Mutational analysis of an antibody Fv against a DUF3168 protein

The starting design is an antibody Fv that sits across a helix and neighbouring loops of a DUF3168 domain-containing protein from Motilimonas pumila. The complexes described here are computer models, and every binding outcome is a prediction drawn from them, not a measurement.

Target sequence: MAFNIEAFLKDTNSDLNLDSISRIVSEYVPYAKVHFDEGCPPFIDKHIKVTVSETDFGEAGDWTADVLLESGELVNQCAKEALLADGSNRIDIKEIGMVQARVRVYFRSDDEQKYTNTMIDLMSFLESIPNAAVYDSNQNKFVE

Starting design: VH: EVQLQESGPSLVKPSQTLSLTCSVTGDSVSRGRRSWIRKFPGNKLEYMGYIYSEEFIFYHPSLKSRISITRDTSKNQYYLQLNSVTTEDTATYYCASYRLSVWGAGTTVTVSS VL: DIVLTQSPATLSVTPGDSVSLSCRASQSIVQHLHWYQQKSHESPRLLIKYVNILESGIPSRFSGSGSGTDFTLSINSVETEDFGMYFCQQSKTLNYTFGGGTKLEIK

The two are predicted to dock like this:
């Protein structure tokens, strides 16, 4: 089953951009190919594609994840919906309710659990983002 | 400076439950994944499993029926429980970070009557 | 399970020699191979991750190479503090496995 993990950015003046995110992601998944994709459906904006190969060096991989930097009122609405779905009394509720940007990782299905280590590495990348609230939309819970 | 330290009994009788604690300093136990590894006499290393969250845990298949890994964020500790031990569970037990880059000092557990 | 076979089991050398330690996997692990050192009465120490990435604080005389099923740890000009056990480990699968180790000892 495919799923998303989202880091809502509480810092209103974050310096994160796709280039810096790509560099950081590459440190977390040094065994993967990390490259830009120019917004093919279903993702209409430029984003980062992480590809893990079943074959030797340099081959296109079997499995991919996408890392997206998104902003605007849709992100704010998603943050408010996440707060309601989680339902906990977080100390930072007001800050999350005002976010306008997120870093989102879309994980493709991995029914045979071949890529769990890569998923964990990418979740660790999201947790490394300073002052971010990390939300698991599959479980409707903040993980951090 | 992340530090990990194992604690628990050094001697356990067969059929009993082995319980170990890993105390974490310099980092929150709720961040990242926490592992248990053991080293048998004869220098054989076995990865036992990890906890990432209460809902995201991996156990070695050979241990799955008798192992439990848990954490207590208020104490900044995580735990290993191994049920129904035999003399073959005699080993040095280590807690470690997920990528096995930071290890505890290890604690030797002997299973003997 | 992915079996990692290390050779030789023991390698006797004089300080200053350059050496290579072998690790072979029973199936391809692509680049998910890591090397550890363990000295007597110490915890394992990560040396090299993902075949050839040196861990912070590890001397540059250590290097790694290989891919797929055949991997090598190289030590250029062995120093006295390098004697001990060396293990490879794979992280391609959730069921991490270790090699049986190579003992590096003084001749």
């Amino acid at each position: 089953m495919a799923f998303n993990i989202e880091a809502f950015l509480k810092d209103t003046n974050s310096d994160l951009n796709l280039d810096s995110i790509s560099r950081i992601v590459s440190e977390y998944v040094p065994y993967a190919k990390v490259h830009f994709d120019e917004g093919c459906p279903p993702f209409i904006d430029k984003h980062i594609k992480v590809t893990v190969s079943e074959t030797d060096f340099g081959e296109a991989g079997d499995w991919t994840a996408d890392v997206l930097l998104e902003s605007g009122e849709l992100v704010n609405q998603c943050a408010k919906e996440a707060l309601l779905a989680d339902g906990s009394n977080r100390i930072d509720i007001k800050e999350i309710g005002m976010v306008q940007a997120r870093v989102r990782v879309y994980f493709r299905s991995d029914d045979e659990q071949k890529y769990t280590n890569t998923m964990i590495d990418l979740m660790s990348f999201l947790e490394s983002i300073p002052n971010a609230a990390v939300y698991d939309s599959n479980q409707n819970k903040f993980v951090e | 400076e992340v530090q990990l330290q194992e604690s628990g009994p050094s001697l356990v009788k067969p059929s009993q439950t082995l319980s170990l604690t890993c105390s974490v300093t310099g980092d929150s136990v709720s961040r990242g994944r926490r592992s248990w590894i053991r080293k048998f006499p004869g220098n054989k290393l076995e990865y036992m499993g990890y906890i990432y969250s209460e809902e995201f845990i991996f156990y070695h298949p050979s241990l799955k029926s008798r192992i439990s890994i848990t954490r207590d964020t208020s104490k900044n500790q995580y735990y290993l429980q191994l049920n129904s031990v035999t003399t073959e569970d005699t080993a040095t037990y280590y807690c470690a970070s997920y990528r096995l880059s930071v290890w505890g000092a290890g604690t030797t557990v002997t299973v003997s009557s | 399970d992915i079996v990692l076979t290390q050779s030789p089991a023991t390698l006797s050398v004089t300080p200053g020699d350059s050496v290579s330690l072998s690790c072979r996997a029973s199936q391809s692990i692509v680049q998910h191979l890591h090397w550890y050192q363990q000295k007597s009465h110490e915890s394992p120490r990560l040396l090299i991750k993902y075949v050839n990435i040196l861990e912070s604080g590890i001397p540059s005389r250590f290097s790694g190479s290989g891919s797929g099923t055949d991997f090598t740890l190289s030590i250029n000009s062995v120093e006295t503090e390098d004697f001990g056990m060396y293990f490879c480990q794979q992280s391609k699968t959730l069921n991490y496995t270790f090699g049986g180790g190579t003992k590096l000892e003084i001749k």

Binder residues are marked HC (heavy chain) or LC (light chain), and unmarked residues belong to the target. Numbering runs sequentially along each chain. HC Arg33, HC Tyr50 and HC Tyr98 gather around Ile120 on the helix, while HC Tyr52 hydrogen-bonds to Glu127 and HC Arg99 forms a salt bridge with Asp121. The light chain meets Asn117 and covers the loop residues Pro30, Tyr31 and Thr55. Each variant is compared with its parent, the best design so far.

The first variant, HC Val29→Ile, enlarges a CDR-H1 residue with no stable target contact. It is expected to reduce affinity. The variant cannot be placed reliably on the target, so contacts offer no explanation.

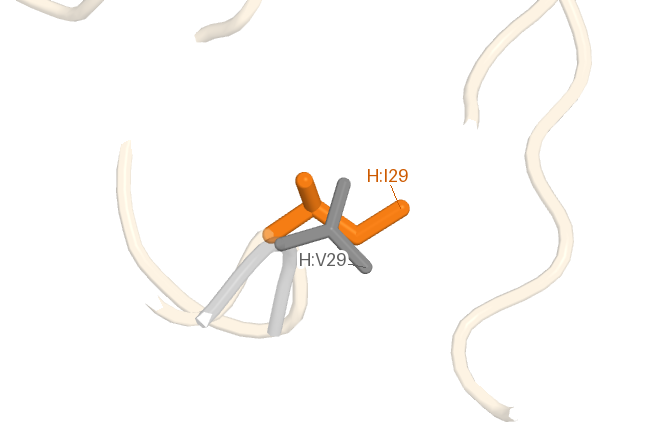
HC Val29→Ile, with no target residue near enough to draw; close-ups show old side chains in gray, new ones in orange and target residues in blue. Only one of the repeated predictions is pictured each time, with dashes for its possible hydrogen bonds; a bond that most other predictions lack is treated as absent in the text.

HC Ser53→Arg changes a CDR-H2 residue that also lacks a steady contact. A large gain in affinity is predicted, and this variant becomes the parent. The arginine lies against Val143, while LC Tyr96 loses its packing with Asn117. The longer side chain probably reaches surface that serine cannot, and its positive charge may suit the nearby Glu127 and Asp136.

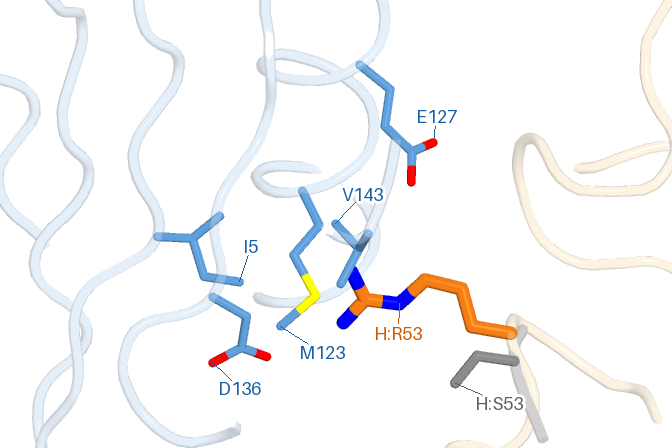
HC Ser53→Arg beside Met123, Glu127, Asp136 and Val143.

The next variant combines HC Arg33→Asn with HC Tyr98→Phe. In the parent, the arginine hydrogen-bonds to Asn117 and rests on Ile120, and the tyrosine hydrogen-bonds to Asp121 and touches Ser124. The pair is expected to reduce affinity. The asparagine only grazes Ile120, the phenylalanine lies against Asn117 and Ile120, and LC Leu94 leaves Thr116. Losing two hydrogen bonds is a plausible cause, though neither mutation can be singled out.

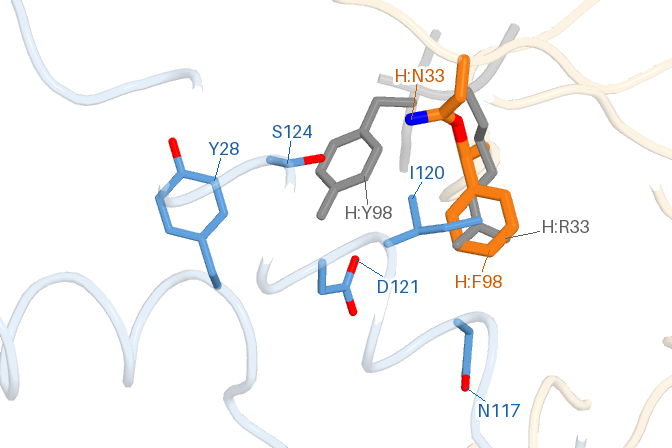
HC Arg33→Asn and HC Tyr98→Phe with Asn117, Ile120, Asp121 and Ser124.

HC Val29→Ile is then made in the current parent, where the valine still has no lasting contact. Predicted affinity is essentially unchanged. The isoleucine also stays off the target, and HC Arg99 loses a hydrogen bond to the Glu27 backbone. The mutation helps in neither background and is not kept.

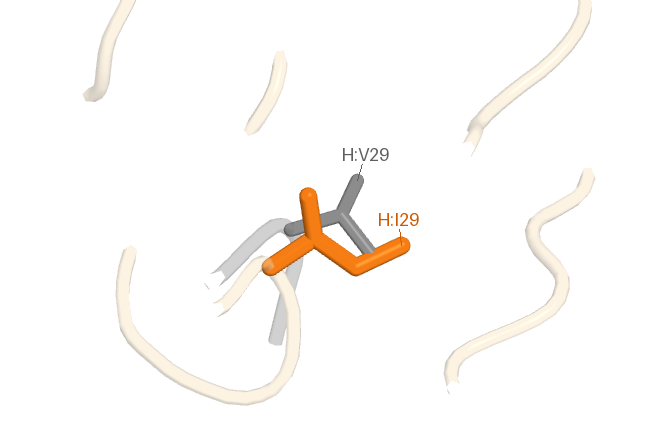
HC Val29→Ile, with no target residue within drawing distance.

LC Val30→Asn replaces a CDR-L1 side chain that leans on Thr55 and Asp56. Affinity is expected to stay about the same, and the parent stands. The asparagine hydrogen-bonds to the backbone of Ser53 and Glu54, while the bond from HC Arg99 to Glu27 is again lost. Polar contacts on this loop may roughly compensate for the lost packing.

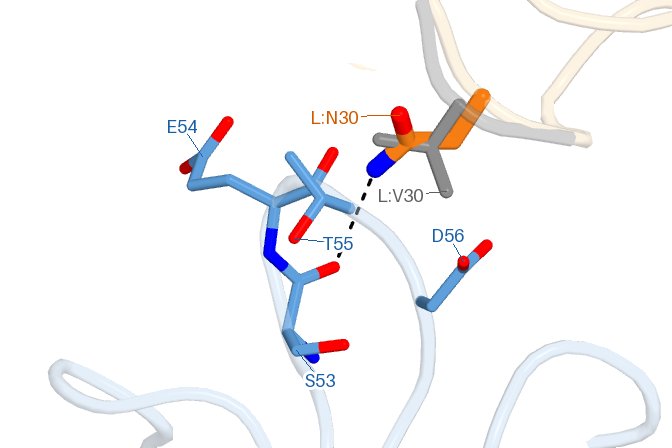
LC Val30→Asn beside Ser53, Glu54, Thr55 and Asp56.

HC Tyr52→Glu comes together with LC Val30→Ala. The tyrosine lies across Ile120, Met123 and Glu127 and hydrogen-bonds to the last of these, while the valine touches Thr55 and Asp56. This variant is expected to reduce affinity sharply. Its binding geometry is too uncertain for new contacts to be assigned. Glutamate would remove the aromatic surface and bring negative charge near Glu127, although the alanine may contribute too.

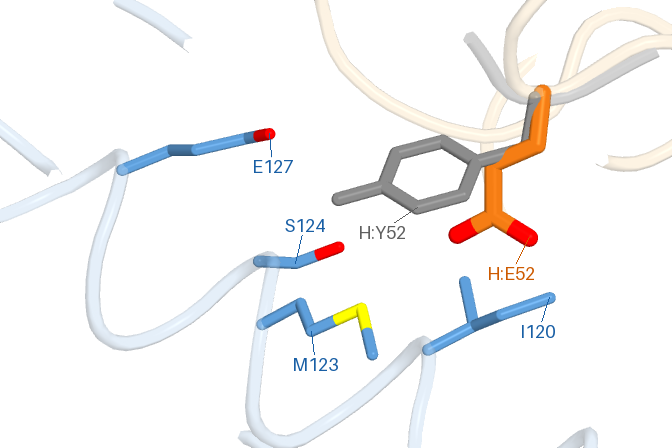
HC Tyr52→Glu, overlaid on the parent's pose, with Ile120, Met123, Ser124 and Glu127.

Another variant pairs HC Tyr52→Ser with LC Ser91→Asp, changing the same tyrosine and a CDR-L3 residue whose backbone hydrogen-bonds to Asn117. Predicted affinity falls steeply, and the model settles on no dependable arrangement. Serine is probably too small to cover the helix, but an added carboxylate facing an acidic target could also be costly.

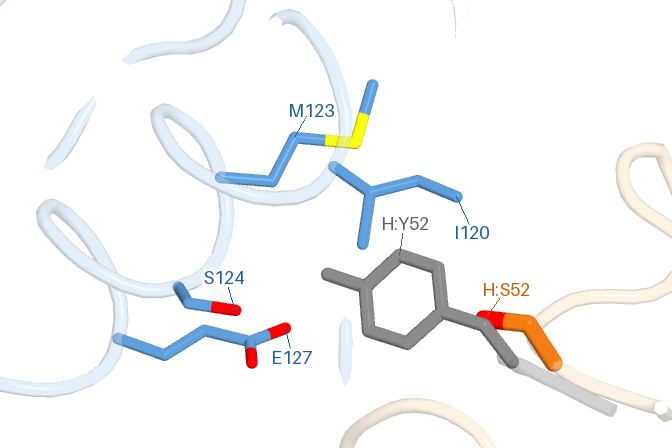
HC Tyr52→Ser with Ile120, Met123, Ser124 and Glu127.

HC Arg33→Phe alters only the CDR-H1 residue that contacts Asn117 and Ile120. Reduced affinity is expected. The phenylalanine keeps the Ile120 contact but cannot hydrogen-bond to Asn117. HC Tyr52 also loses its packing with Glu127, and HC Phe56 leaves Thr116 and Ile120. Arginine thus seems to supply a useful polar tip while letting its neighbours sit closely.

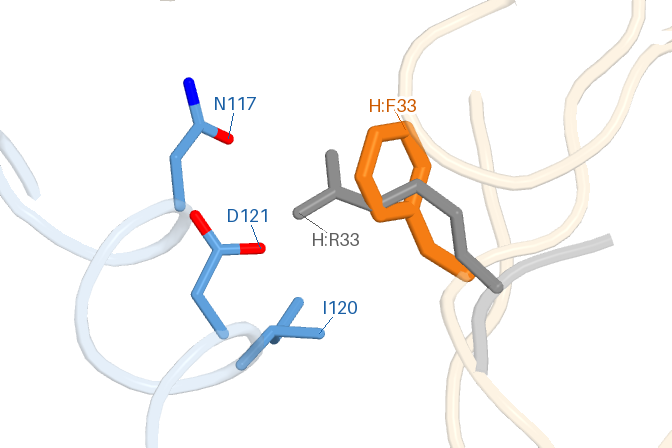
HC Arg33→Phe near Asn117, Ile120 and Asp121.

HC Gly32→Pro and HC Tyr98→Arg are made together. The glycine only brushes Ser124 and Glu127, whereas the tyrosine engages Asp121 and Ser124. The combination is expected to reduce affinity. The proline makes no stable contact, but the arginine hydrogen-bonds to Asn117, touches Ile120 and forms a salt bridge with Asp121. Meanwhile, packing is lost between HC Arg33 and Ile120 and between HC Tyr52 and Glu127. Either mutation may disturb established contacts enough to outweigh the new ones.

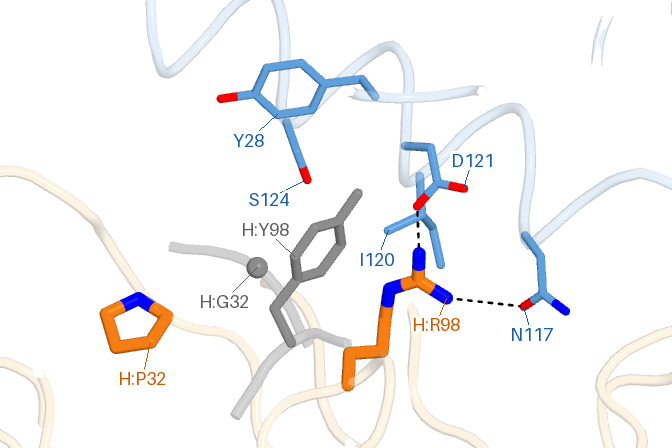
HC Gly32→Pro and HC Tyr98→Arg with Asn117, Ile120, Asp121 and Ser124.

HC Arg53→Val with HC Arg99→Tyr replaces two arginines. The first touches Val143, and the second lies against Tyr28 and hydrogen-bonds to the backbone of Glu27 and Tyr28. The prediction is a large loss of affinity. The valine has no steady contact, while the tyrosine hydrogen-bonds to Asp121 and the Tyr28 backbone. LC Tyr96 gains contacts with Asn117, but hydrogen bonds from HC Arg31 to the Glu127 backbone and from HC Glu55 to Gln139 disappear. Shorter reach and less positive charge are plausible causes.

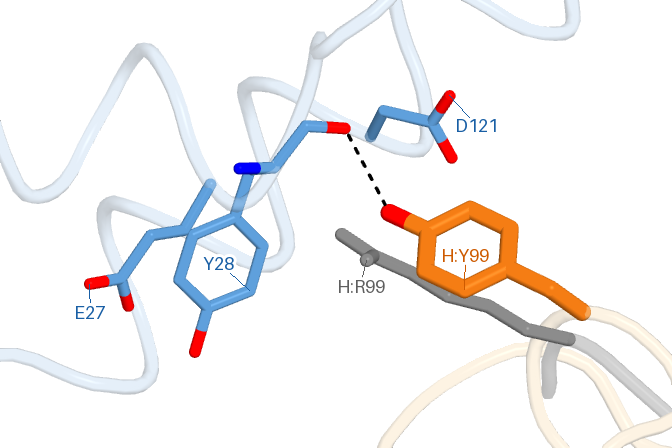
HC Arg99→Tyr beside Glu27, Tyr28 and Asp121.

In CDR-L3, LC Leu94→Gln accompanies LC Tyr96→Arg. The leucine rests on Thr116, and the tyrosine scarcely reaches Asn117. This variant is expected to enhance affinity, and both mutations pass into the new parent. The glutamine keeps the Thr116 contact and the arginine hydrogen-bonds to Asn117, although HC Tyr98 leaves Ser124 and HC Arg99 loses its bond to Glu27. The new hydrogen bond and added positive charge may explain the gain, but neither mutation is tested alone.

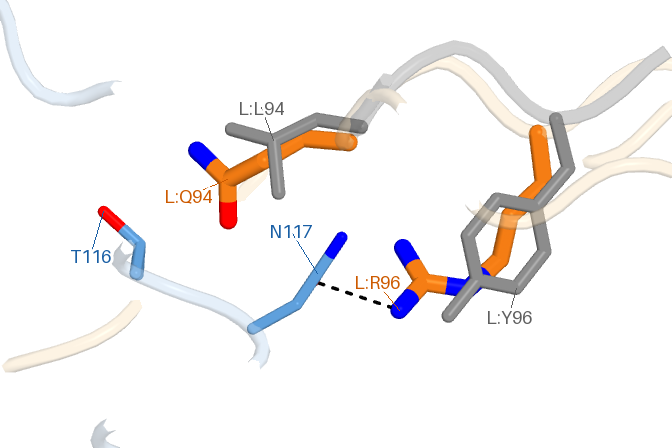
LC Leu94→Gln and LC Tyr96→Arg with Thr116 and Asn117.

HC Tyr52→Met changes only the tyrosine spanning Ile120, Met123 and Glu127. Affinity is predicted to drop. Methionine retains the two hydrophobic contacts but none with Glu127. HC Arg53 leaves Met123 and HC Phe56 leaves Thr116 and Ile120, while HC Arg33 and HC Tyr98 gain helix contacts. Taken with the earlier replacements, this suggests that the site favors a ring bearing a hydrogen-bond donor over hydrophobicity alone.

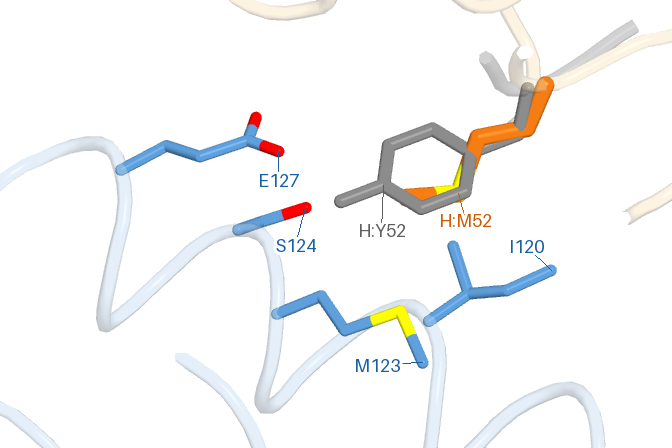
HC Tyr52→Met with Ile120, Met123, Ser124 and Glu127.

LC Val30→Ser replaces a valine that now only skims Ser53, Glu54 and Thr55. No appreciable change in affinity is expected, so the parent is retained. The serine hydrogen-bonds to Asp56, a bond that may be worth little more than those to water that it replaces.

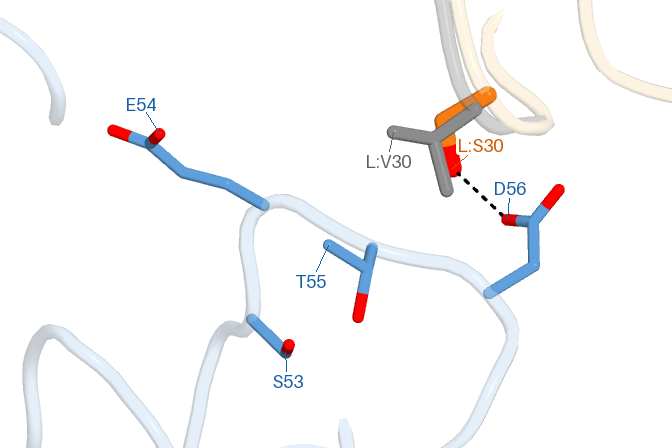
LC Val30→Ser beside Ser53, Glu54, Thr55 and Asp56.

HC Arg99→Tyr, now on its own, alters the CDR-H3 residue that pairs with Asp121 and hydrogen-bonds to the Tyr28 backbone. Expected affinity remains about level, and the mutation is not kept. The tyrosine makes no stable contact and HC Phe56 leaves Thr116, so the contacts do not explain this tolerance. The result points to HC Arg53→Val as the likelier source of the earlier double mutant's loss, although the parents differ.

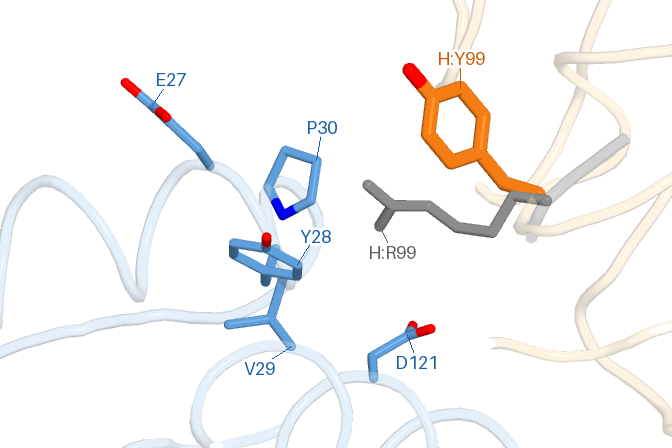
HC Arg99→Tyr with Glu27, Tyr28, Val29, Pro30 and Asp121.

The best design overall carries HC Ser53→Arg, LC Leu94→Gln and LC Tyr96→Arg. Together they are expected to enhance affinity greatly over the start, and the interface is modelled with confidence.

Final design: VH: EVQLQESGPSLVKPSQTLSLTCSVTGDSVSRGRRSWIRKFPGNKLEYMGYIYREEFIFYHPSLKSRISITRDTSKNQYYLQLNSVTTEDTATYYCASYRLSVWGAGTTVTVSS VL: DIVLTQSPATLSVTPGDSVSLSCRASQSIVQHLHWYQQKSHESPRLLIKYVNILESGIPSRFSGSGSGTDFTLSINSVETEDFGMYFCQQSKTQNRTFGGGTKLEIK

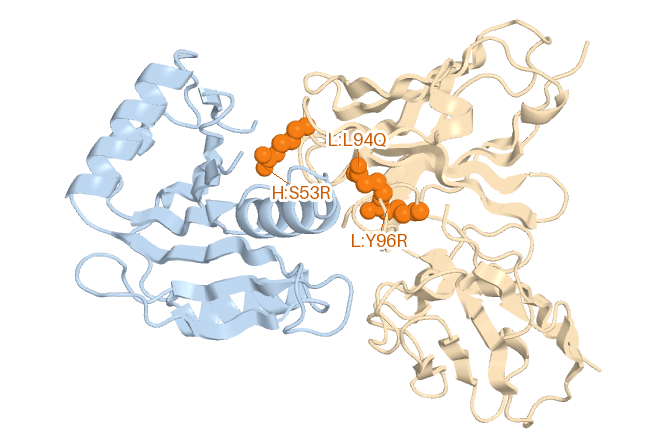
The whole final complex, with the target in pale blue, the binder in pale orange and side chains that differ from the start as orange spheres.

The predictions favor a binder that covers Ile120 and Met123 with aromatic side chains, here HC Tyr50, HC Tyr52 and HC Phe56, and surrounds them with long, positively charged ones. In the final model, HC Arg53 lies against Met123 and Val143 and forms a salt bridge with Glu127, while HC Arg33 and LC Arg96 hydrogen-bond to Asn117. LC Gln94 rests on Thr116, and LC His32, LC Tyr50 and LC Ile53 cover the Pro30–Tyr31 loop, though these three are never varied. LC position 30 tolerates small polar residues, and HC position 99 accepts tyrosine. The predictions argue against replacing HC Tyr52 or HC Arg33 and against shortening HC Arg53. Less certainly, since the evidence comes from paired mutations, they also disfavor changing HC Tyr98 or adding negative charge opposite the helix.